The target is the phosphocarrier protein HPr.

Target sequence: MKIRLNDSTDATEIVSIANRFKNCDIDAQFGRYVIDLKSILGVLSFGLPKDIDINIMGPEIDIEIFNKAIKKWRV

Starting minibinder sequence: SGFRRHAERYLELLERESPEAARKLRRILREAGDYDEAGVLEKLARPLREMAREDPELRRRGERAVRRRNAMGLVELYAEIMAAQ

Backbone model:
């Protein structure tokens, strides 16, 4: 899923959401560089605003809930 | 390089919260062929395995980063462990 994060407020919110999913790996990718979406410093290090690709791996139910929760940033 | 630019931005943010971890990581990155991605993978993989020896989640994350050749992922993990003490 491709999303747009505009500022540190967006970053803080999406990182908080990501940390609710203890049984999932959630990658944020820009180009070939990948960081953990659960890391606020990692997300900020992309240099916002930025369009990033989100890839979540884990139980299917958690994936569905997570994707719905971040839909507001979808581009 | 895009890796150097991304790593330095991360280190600038890290320095505000954990100056010691940032200093150690900068030293490691410079010694790894001056921000050479392959060198960073080599320099960080073993220390992270040792630091995560008794933490299965950290070990899994580190092994995944190595398998994917994700140098920035190893830098991030190192910083998290150092910041947590």
């Amino acid at each position: 899923m491709k999303i747009r994060l505009n500022d540190s407020t967006d970053a803080t919110e999406i990182v908080s959401i990501a940390n609710r999913f203890k049984n999932c790996d959630i990658d944020a990718q820009f180009g070939r560089y990948v960081i953990d979406l659960k890391s606020i410093l990692g997300v900020l290090s992309f240099g916002l605003p930025k369009d990033i690709d989100i890839n979540i791996m884990g139980p299917e139910i958690d994936i569905e809930i997570f994707n719905k929760a971040i839909k507001k940033w979808r581009v | 390089s895009g890796f150097r630019r991304h790593a330095e931005r991360y280190l600038e943010l890290l320095e505000r919260e954990s100056p010691e971890a940032a200093r150690k990581l900068r030293r490691i990155l410079r010694e790894a062929g001056d921000y050479d991605e392959a060198g960073v993978l080599e320099k960080l993989a073993r220390p992270l395995r040792e630091m995560a020896r008794e933490d299965p989640e950290l070990r899994r994350r580190g092994e995944r980063a190595v398998r994917r050749r994700n140098a920035m992922g190893l830098v991030e993990l190192y910083a998290e462990i150092m910041a947590a003490q």

All structures and outcomes described here are computed predictions, and none has been measured in an experiment.

What does the replacement p.Glu17Pro do in the binder's first helix?

Result: It is predicted to destabilize the complex. Glu17 rests against target Leu41, whereas the mutant cannot be placed reliably on the target. Proline lacks a backbone amide hydrogen and may disturb the helix. The starting design remains the parent sequence, meaning the best design so far.

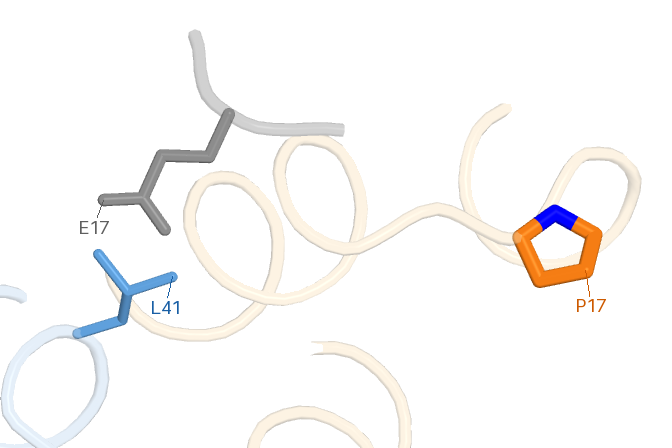
Close-up of p.Glu17Pro laid onto the parent's pose, with the old side chain in gray, the new one in orange and target Leu41 in blue. Here and below, any dashes link polar atoms that lie close in one sampled model; the text goes by what most predictions agree on, which may be fewer bonds.

How does p.Arg60Trp, in helix 4, compare with the parent sequence?

Result: Predicted stability is about the same, and the replacement is not kept. Arg60 forms a salt bridge with target Asp25, which tryptophan only grazes. New packing elsewhere, of binder Met72 on target Tyr33 and binder Glu76 on target Ile35, may offset the loss.

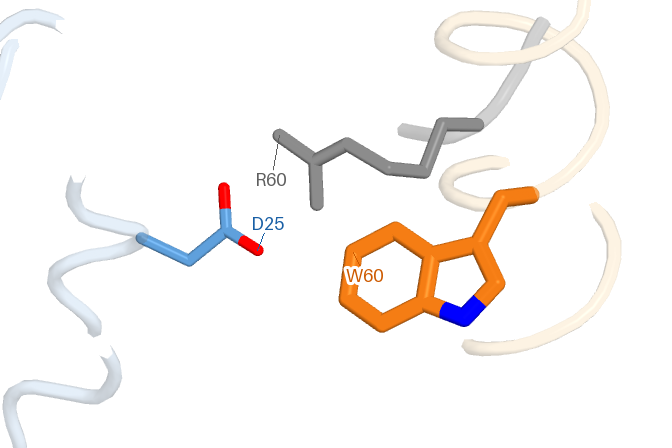
The replacement p.Arg60Trp beside target Asp25.

What follows from p.His6Glu in helix 1?

Result: The complex is predicted to be destabilized. His6 hydrogen-bonds to target Ser45 and lies against Ser45 and Phe46, but the mutant has no dependable binding position. A charged carboxylate probably suits this partly aromatic surface poorly.

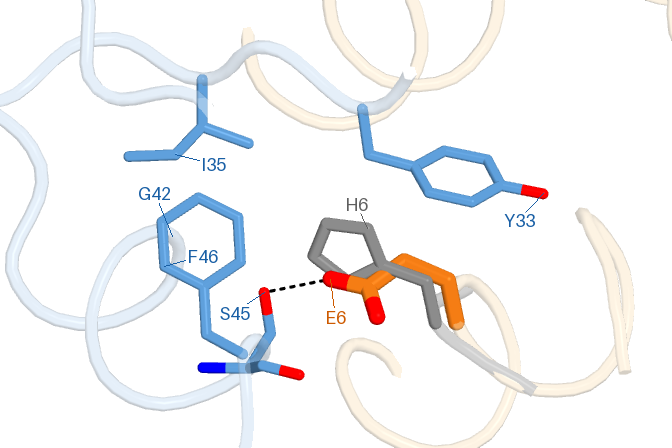
The replacement p.His6Glu among target Tyr33, Ile35, Gly42, Ser45 and Phe46.

What if p.Glu76Lys reverses a charge in helix 5?

Result: This is predicted to destabilize the complex severely. Glu76 hydrogen-bonds to target Ser39 and the backbone of Asp36. The mutant's placement is too uncertain to read contacts from, though a positive charge may be unwelcome at this spot.

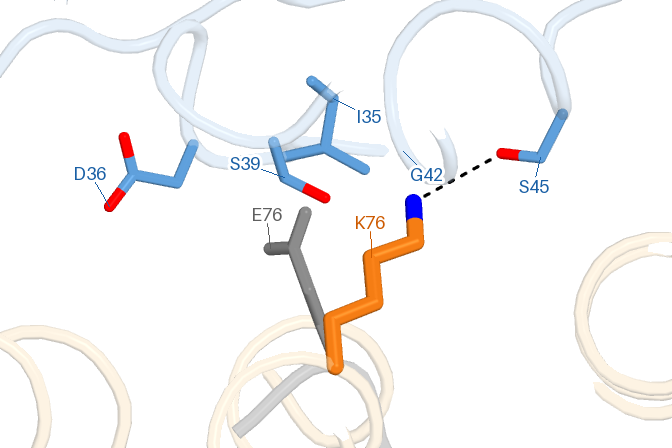
The replacement p.Glu76Lys near target Ile35, Asp36 and Ser39.

Does it matter when p.Arg61Lys exchanges one basic residue for another in helix 4?

Result: Yes, it is predicted to stabilize the complex, and this mutant becomes the parent sequence. Lysine preserves arginine's salt bridge with target Asp36, while binder Glu76 gains packing against target Ile35. The smaller cation may let the neighbouring surfaces settle together, since the salt bridge alone does not explain the gain.

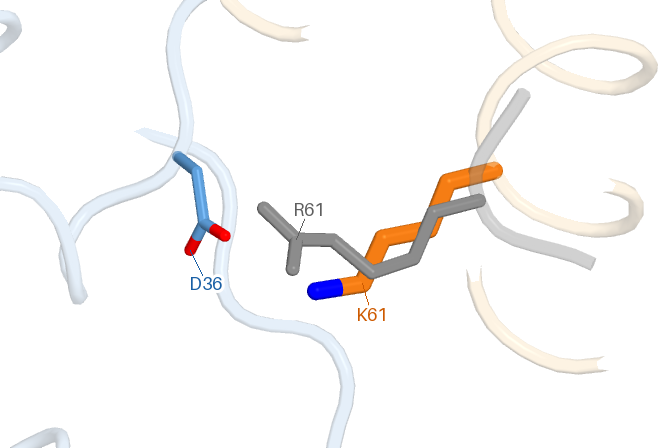
The replacement p.Arg61Lys beside target Asp36.

How does p.His6Glu behave with Lys61 now in the binder?

Result: Again it is predicted to destabilize the complex. In this parent, His6 touches target Tyr33, Ser45 and Phe46 and hydrogen-bonds to Ser45. Glutamate retains the Ser45 and Phe46 contacts and adds a hydrogen bond to the Phe46 backbone, but loses Tyr33. Extra hydrogen bonding apparently cannot make up for reduced packing and a charge beside aromatic rings.

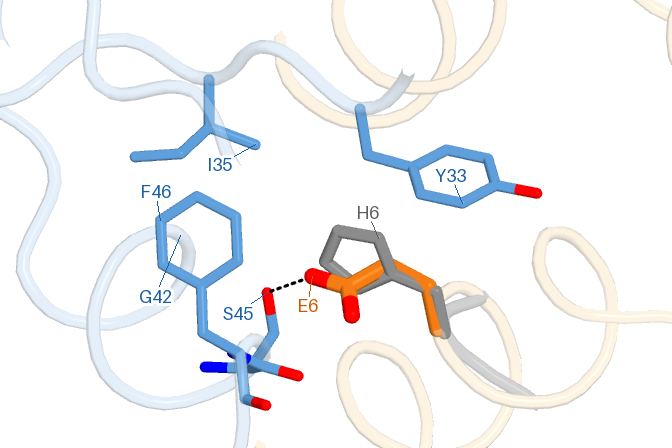
The replacement p.His6Glu with target Tyr33, Ile35, Gly42, Ser45 and Phe46.

What is the effect of p.Leu14Tyr in helix 1?

Result: The modelled complex is about as stable as before, so Leu14 stays. Both side chains lean on target Leu41, suggesting that leucine already supplies the useful nonpolar contact and that a ring and hydroxyl add little.

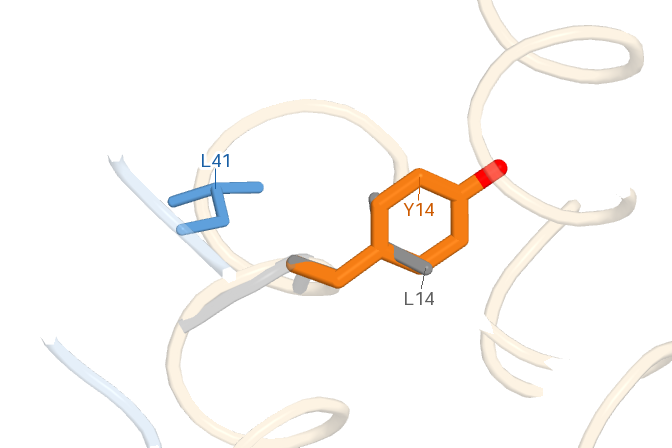
The replacement p.Leu14Tyr next to target Leu41.

What happens when p.His6Ser shortens a side chain in helix 1?

Result: Strong destabilization of the complex is predicted, and no trustworthy docked arrangement emerges. Serine can form hydrogen bonds, but it is probably too small to cover target Tyr33, Ser45 and Phe46 as histidine does.

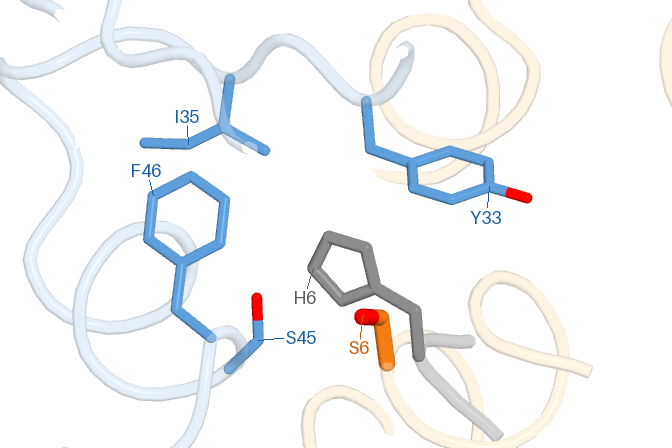
The replacement p.His6Ser facing target Tyr33, Ile35, Ser45 and Phe46.

How does the helix 5 mutant p.Met72Phe fare?

Result: It is predicted to destabilize the complex. Met72 only brushes target Val34, while phenylalanine packs against Ile35, and binder Glu17 gains contact with target Leu41. However, binder Arg64, Asn70 and Glu76 lose their packing on target Met57, Val34 and Ile35, respectively. The rigid ring seems to win its contact at the expense of other residues.

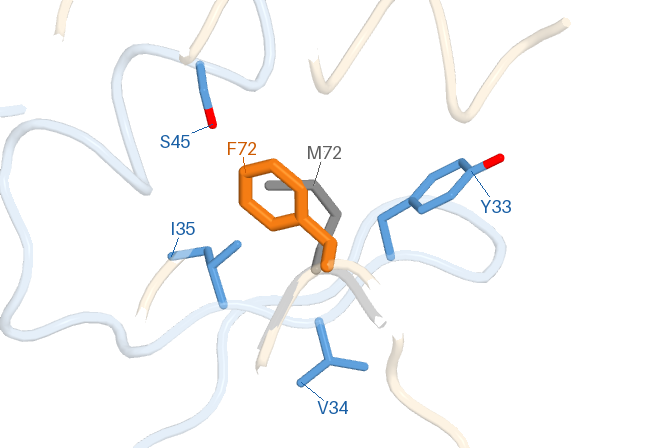
The replacement p.Met72Phe near target Tyr33, Val34, Ile35 and Ser45.

What comes of p.Phe3Ala, near the start of helix 1?

Result: The prediction is a much less stable complex. Phe3 lies against target Tyr33 and also hydrogen-bonds to it through the binder's backbone. The alanine mutant cannot be positioned with confidence. Alanine has the same backbone groups, so the missing ring is the likely cause.

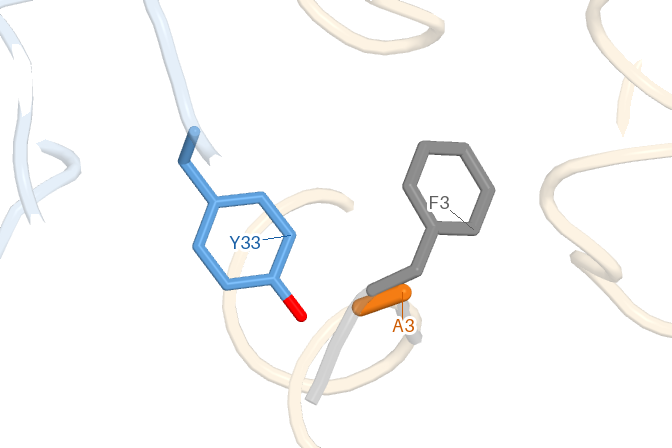
The replacement p.Phe3Ala beside target Tyr33.

What does the charge reversal p.Arg9Glu do in helix 1?

Result: It is expected to destabilize the complex. Arg9 hydrogen-bonds to the backbone of target Ser45 and Phe46 and stretches along both residues and Gly47. Glutamate keeps only the packing on Ser45, plausibly because it is shorter and cannot donate hydrogen bonds to backbone carbonyls.

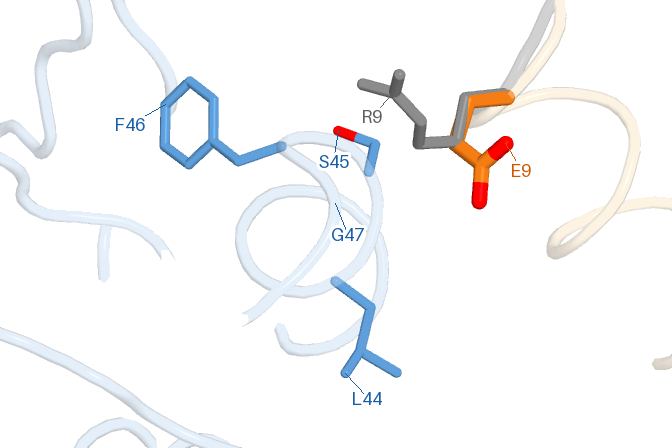
The replacement p.Arg9Glu alongside target Leu44, Ser45, Phe46 and Gly47.

And p.Asn70Asp, in the loop between helices 4 and 5?

Result: This replacement is predicted to destabilize the complex greatly. Asn70 sits against target Val34 and hydrogen-bonds to its backbone, while the mutant finds no convincing fit. Aspartate is nearly the same shape, which points to the loss of the amide donor, the added charge, or both.

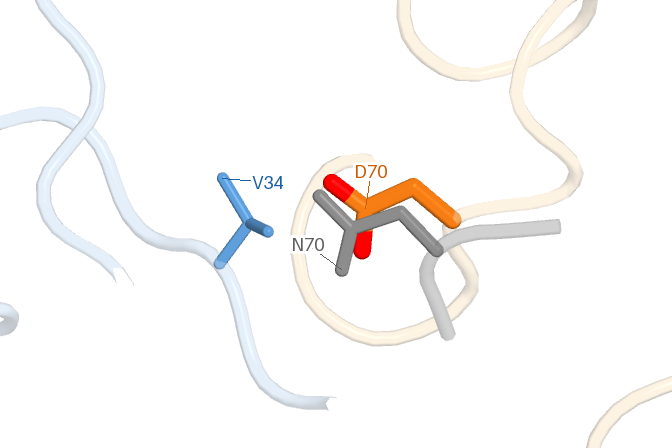
The replacement p.Asn70Asp next to target Val34.

How does the complex respond to p.Lys61Asp in helix 4?

Result: It is predicted to be destabilized, so Lys61 is retained. Lysine pairs with target Asp36, and the mutant's binding geometry is unresolved. Aspartate would presumably turn that attraction into repulsion.

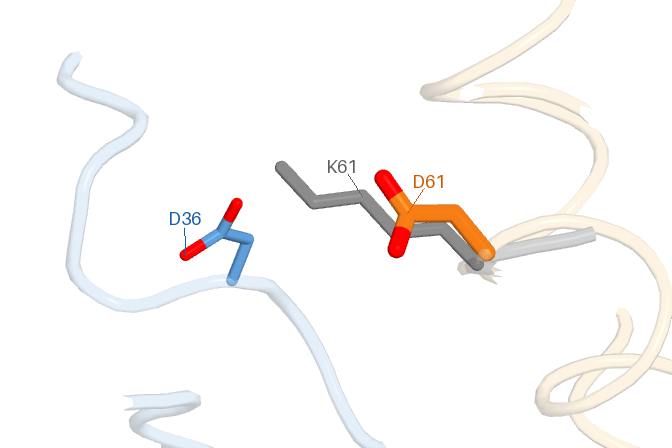
The replacement p.Lys61Asp beside target Asp36.

What changes when p.Glu17Gln removes a charge from helix 1?

Result: Computed stability is essentially unchanged, and the parent sequence stands. Glu17 only skims target Leu41 in this parent, and glutamine makes fuller contact with it. Together with the proline mutant, this suggests that an intact helix matters more here than charge.

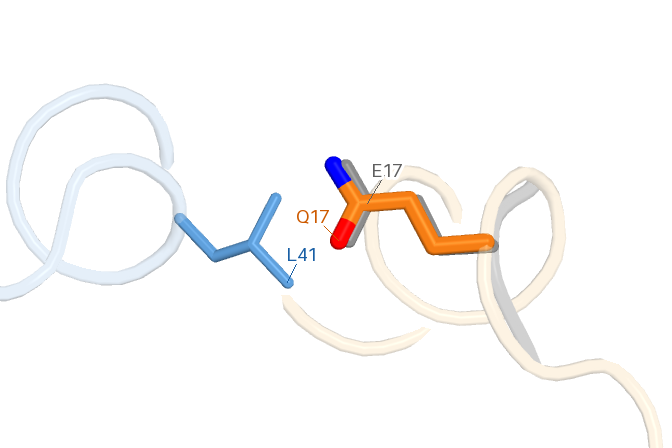
The replacement p.Glu17Gln near target Leu41.

What about p.Pro47Val in helix 3?

Result: It is predicted to stabilize the complex substantially, and it joins Lys61 in the parent sequence. Neither proline nor valine makes lasting contact with the target, although binder Glu17 gains packing on target Leu41. The contacts do not explain so large an effect. Removing a proline from a helix may help the binder hold its shape.

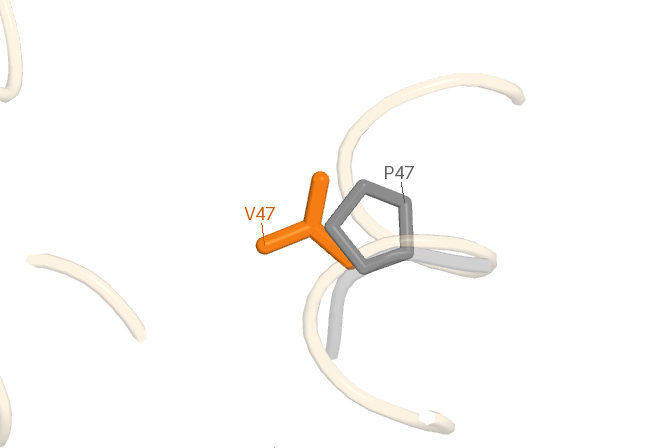
The replacement p.Pro47Val, with no target residue close enough to be drawn.

How does p.His6Leu, in helix 1, compare with this parent sequence?

Result: A large stabilization of the complex is predicted, and the replacement is carried forward. Leucine gives up the hydrogen bond to target Ser45 but still covers Tyr33, Ser45 and Phe46, and binder Met72 now packs against target Ile35. Given the glutamate and serine mutants, this site appears to reward nonpolar bulk over hydrogen bonding.

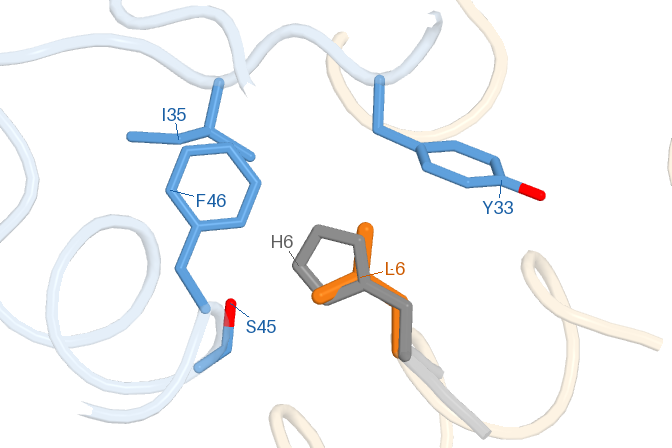
The replacement p.His6Leu among target Tyr33, Ile35, Ser45 and Phe46.

What does p.Arg64Lys do in helix 4?

Result: It is predicted to destabilize the complex. Lysine maintains the salt bridges with target Asp25 and Asp27 but loses arginine's packing against Asp25. The broad, flat guanidinium group may fit this acidic pair better, so an exchange favored at binder position 61 need not transfer to a nearby site.

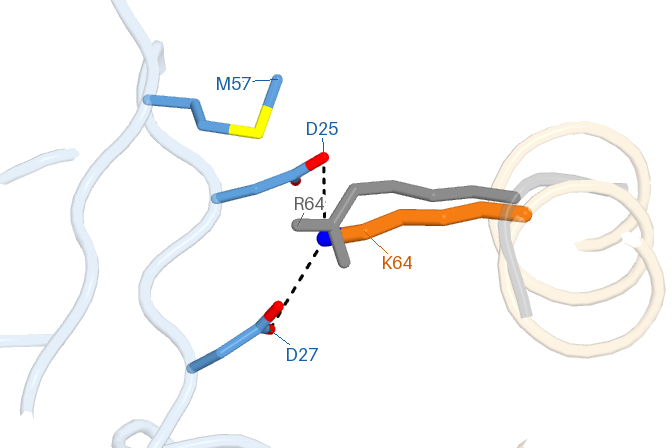
The replacement p.Arg64Lys with target Asp25, Asp27 and Met57.

What if p.Asn70Val puts a nonpolar side chain in the loop before helix 5?

Result: The complex is predicted to be sharply destabilized, and the mutant's position on the target is uncertain. Valine's side chain cannot reproduce the hydrogen bond from Asn70 to the backbone of target Val34. Since aspartate also fares badly, the neutral amide is probably what counts.

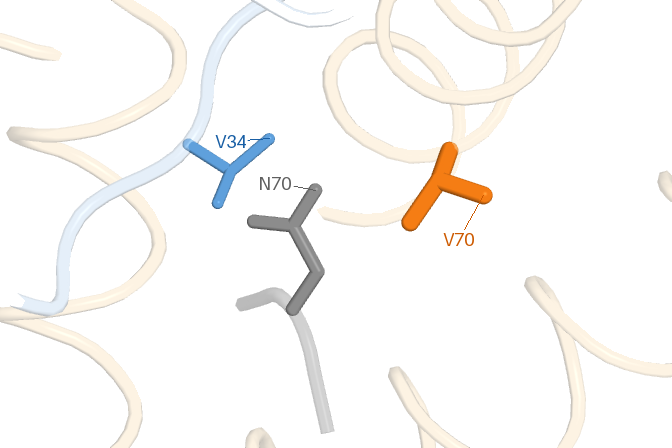
The replacement p.Asn70Val laid onto the parent's pose, beside target Val34.

What is the outcome of p.Glu76Met in helix 5?

Result: Predicted stability holds roughly level, so Glu76 stays. Glutamate touches target Ile35 and hydrogen-bonds to Ser39 and the Asp36 backbone, whereas methionine packs against Ile35, Asp36 and Gly42. Binder Leu13 gains contact with target Leu41 and binder Arg64 with target Met57, while binder Met72 loses target Ile35. Packing can apparently stand in for hydrogen bonds here, which hints that lysine's difficulty is its charge.

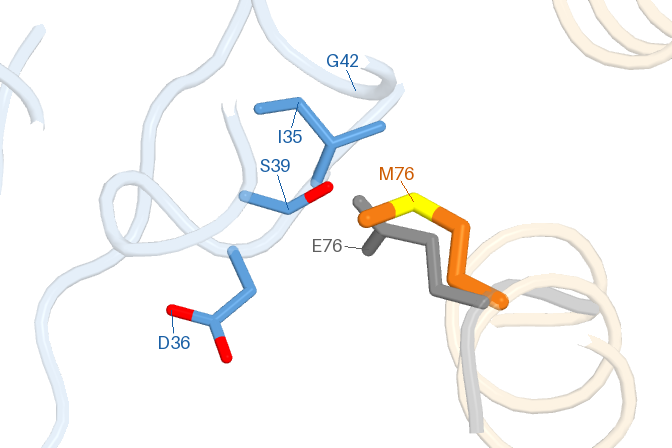
The replacement p.Glu76Met near target Ile35, Asp36, Ser39 and Gly42.

Which design comes out best overall?

It is p.His6Leu + p.Pro47Val + p.Arg61Lys, which is predicted to form a far more stable complex than the starting design and has a confidently modelled interface.

Final sequence: SGFRRLAERYLELLERESPEAARKLRRILREAGDYDEAGVLEKLARVLREMAREDPELRRKGERAVRRRNAMGLVELYAEIMAAQ

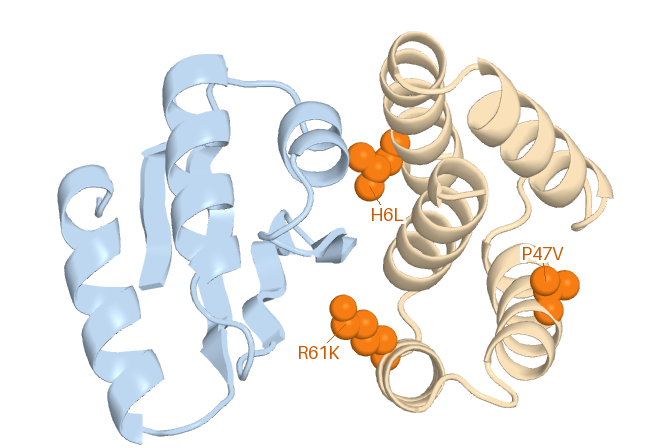
The whole final complex, with the target in pale blue, the binder in pale orange and the side chains that differ from the start as orange spheres.

What does HPr want from a binder?

The predictions favor a largely nonpolar face on helix 1. Binder Phe3 supplies an aromatic ring near target Tyr33, and binder Leu6 covers target Tyr33, Ser45 and Phe46. Binder Tyr10, Leu13 and Leu14 lie along the target helix from Leu41 to Ser45. Hydrogen bonds to the target's backbone are best supplied by arginine at binder position 9 and asparagine at position 70. Near target Ile35, flexible methionine is preferred to phenylalanine at binder position 72, while position 76 accepts glutamate or methionine.

The predictions also favor complementary charges: binder Arg64 with target Asp25 and Asp27, supported by the more replaceable binder Arg60. Binder Glu37 pairs with target Arg32, though no mutant tests it. Lysine is the best residue tried at binder position 61, even though its salt bridge is not among the final design's contacts. Away from the interface, valine is preferred to proline at binder position 47.

The replacements to avoid in the binder, according to the predictions, are small side chains at positions 3 and 6, acidic ones at 6, 9, 61 and 70, valine at 70, lysine at 64 and 76, and proline at 17.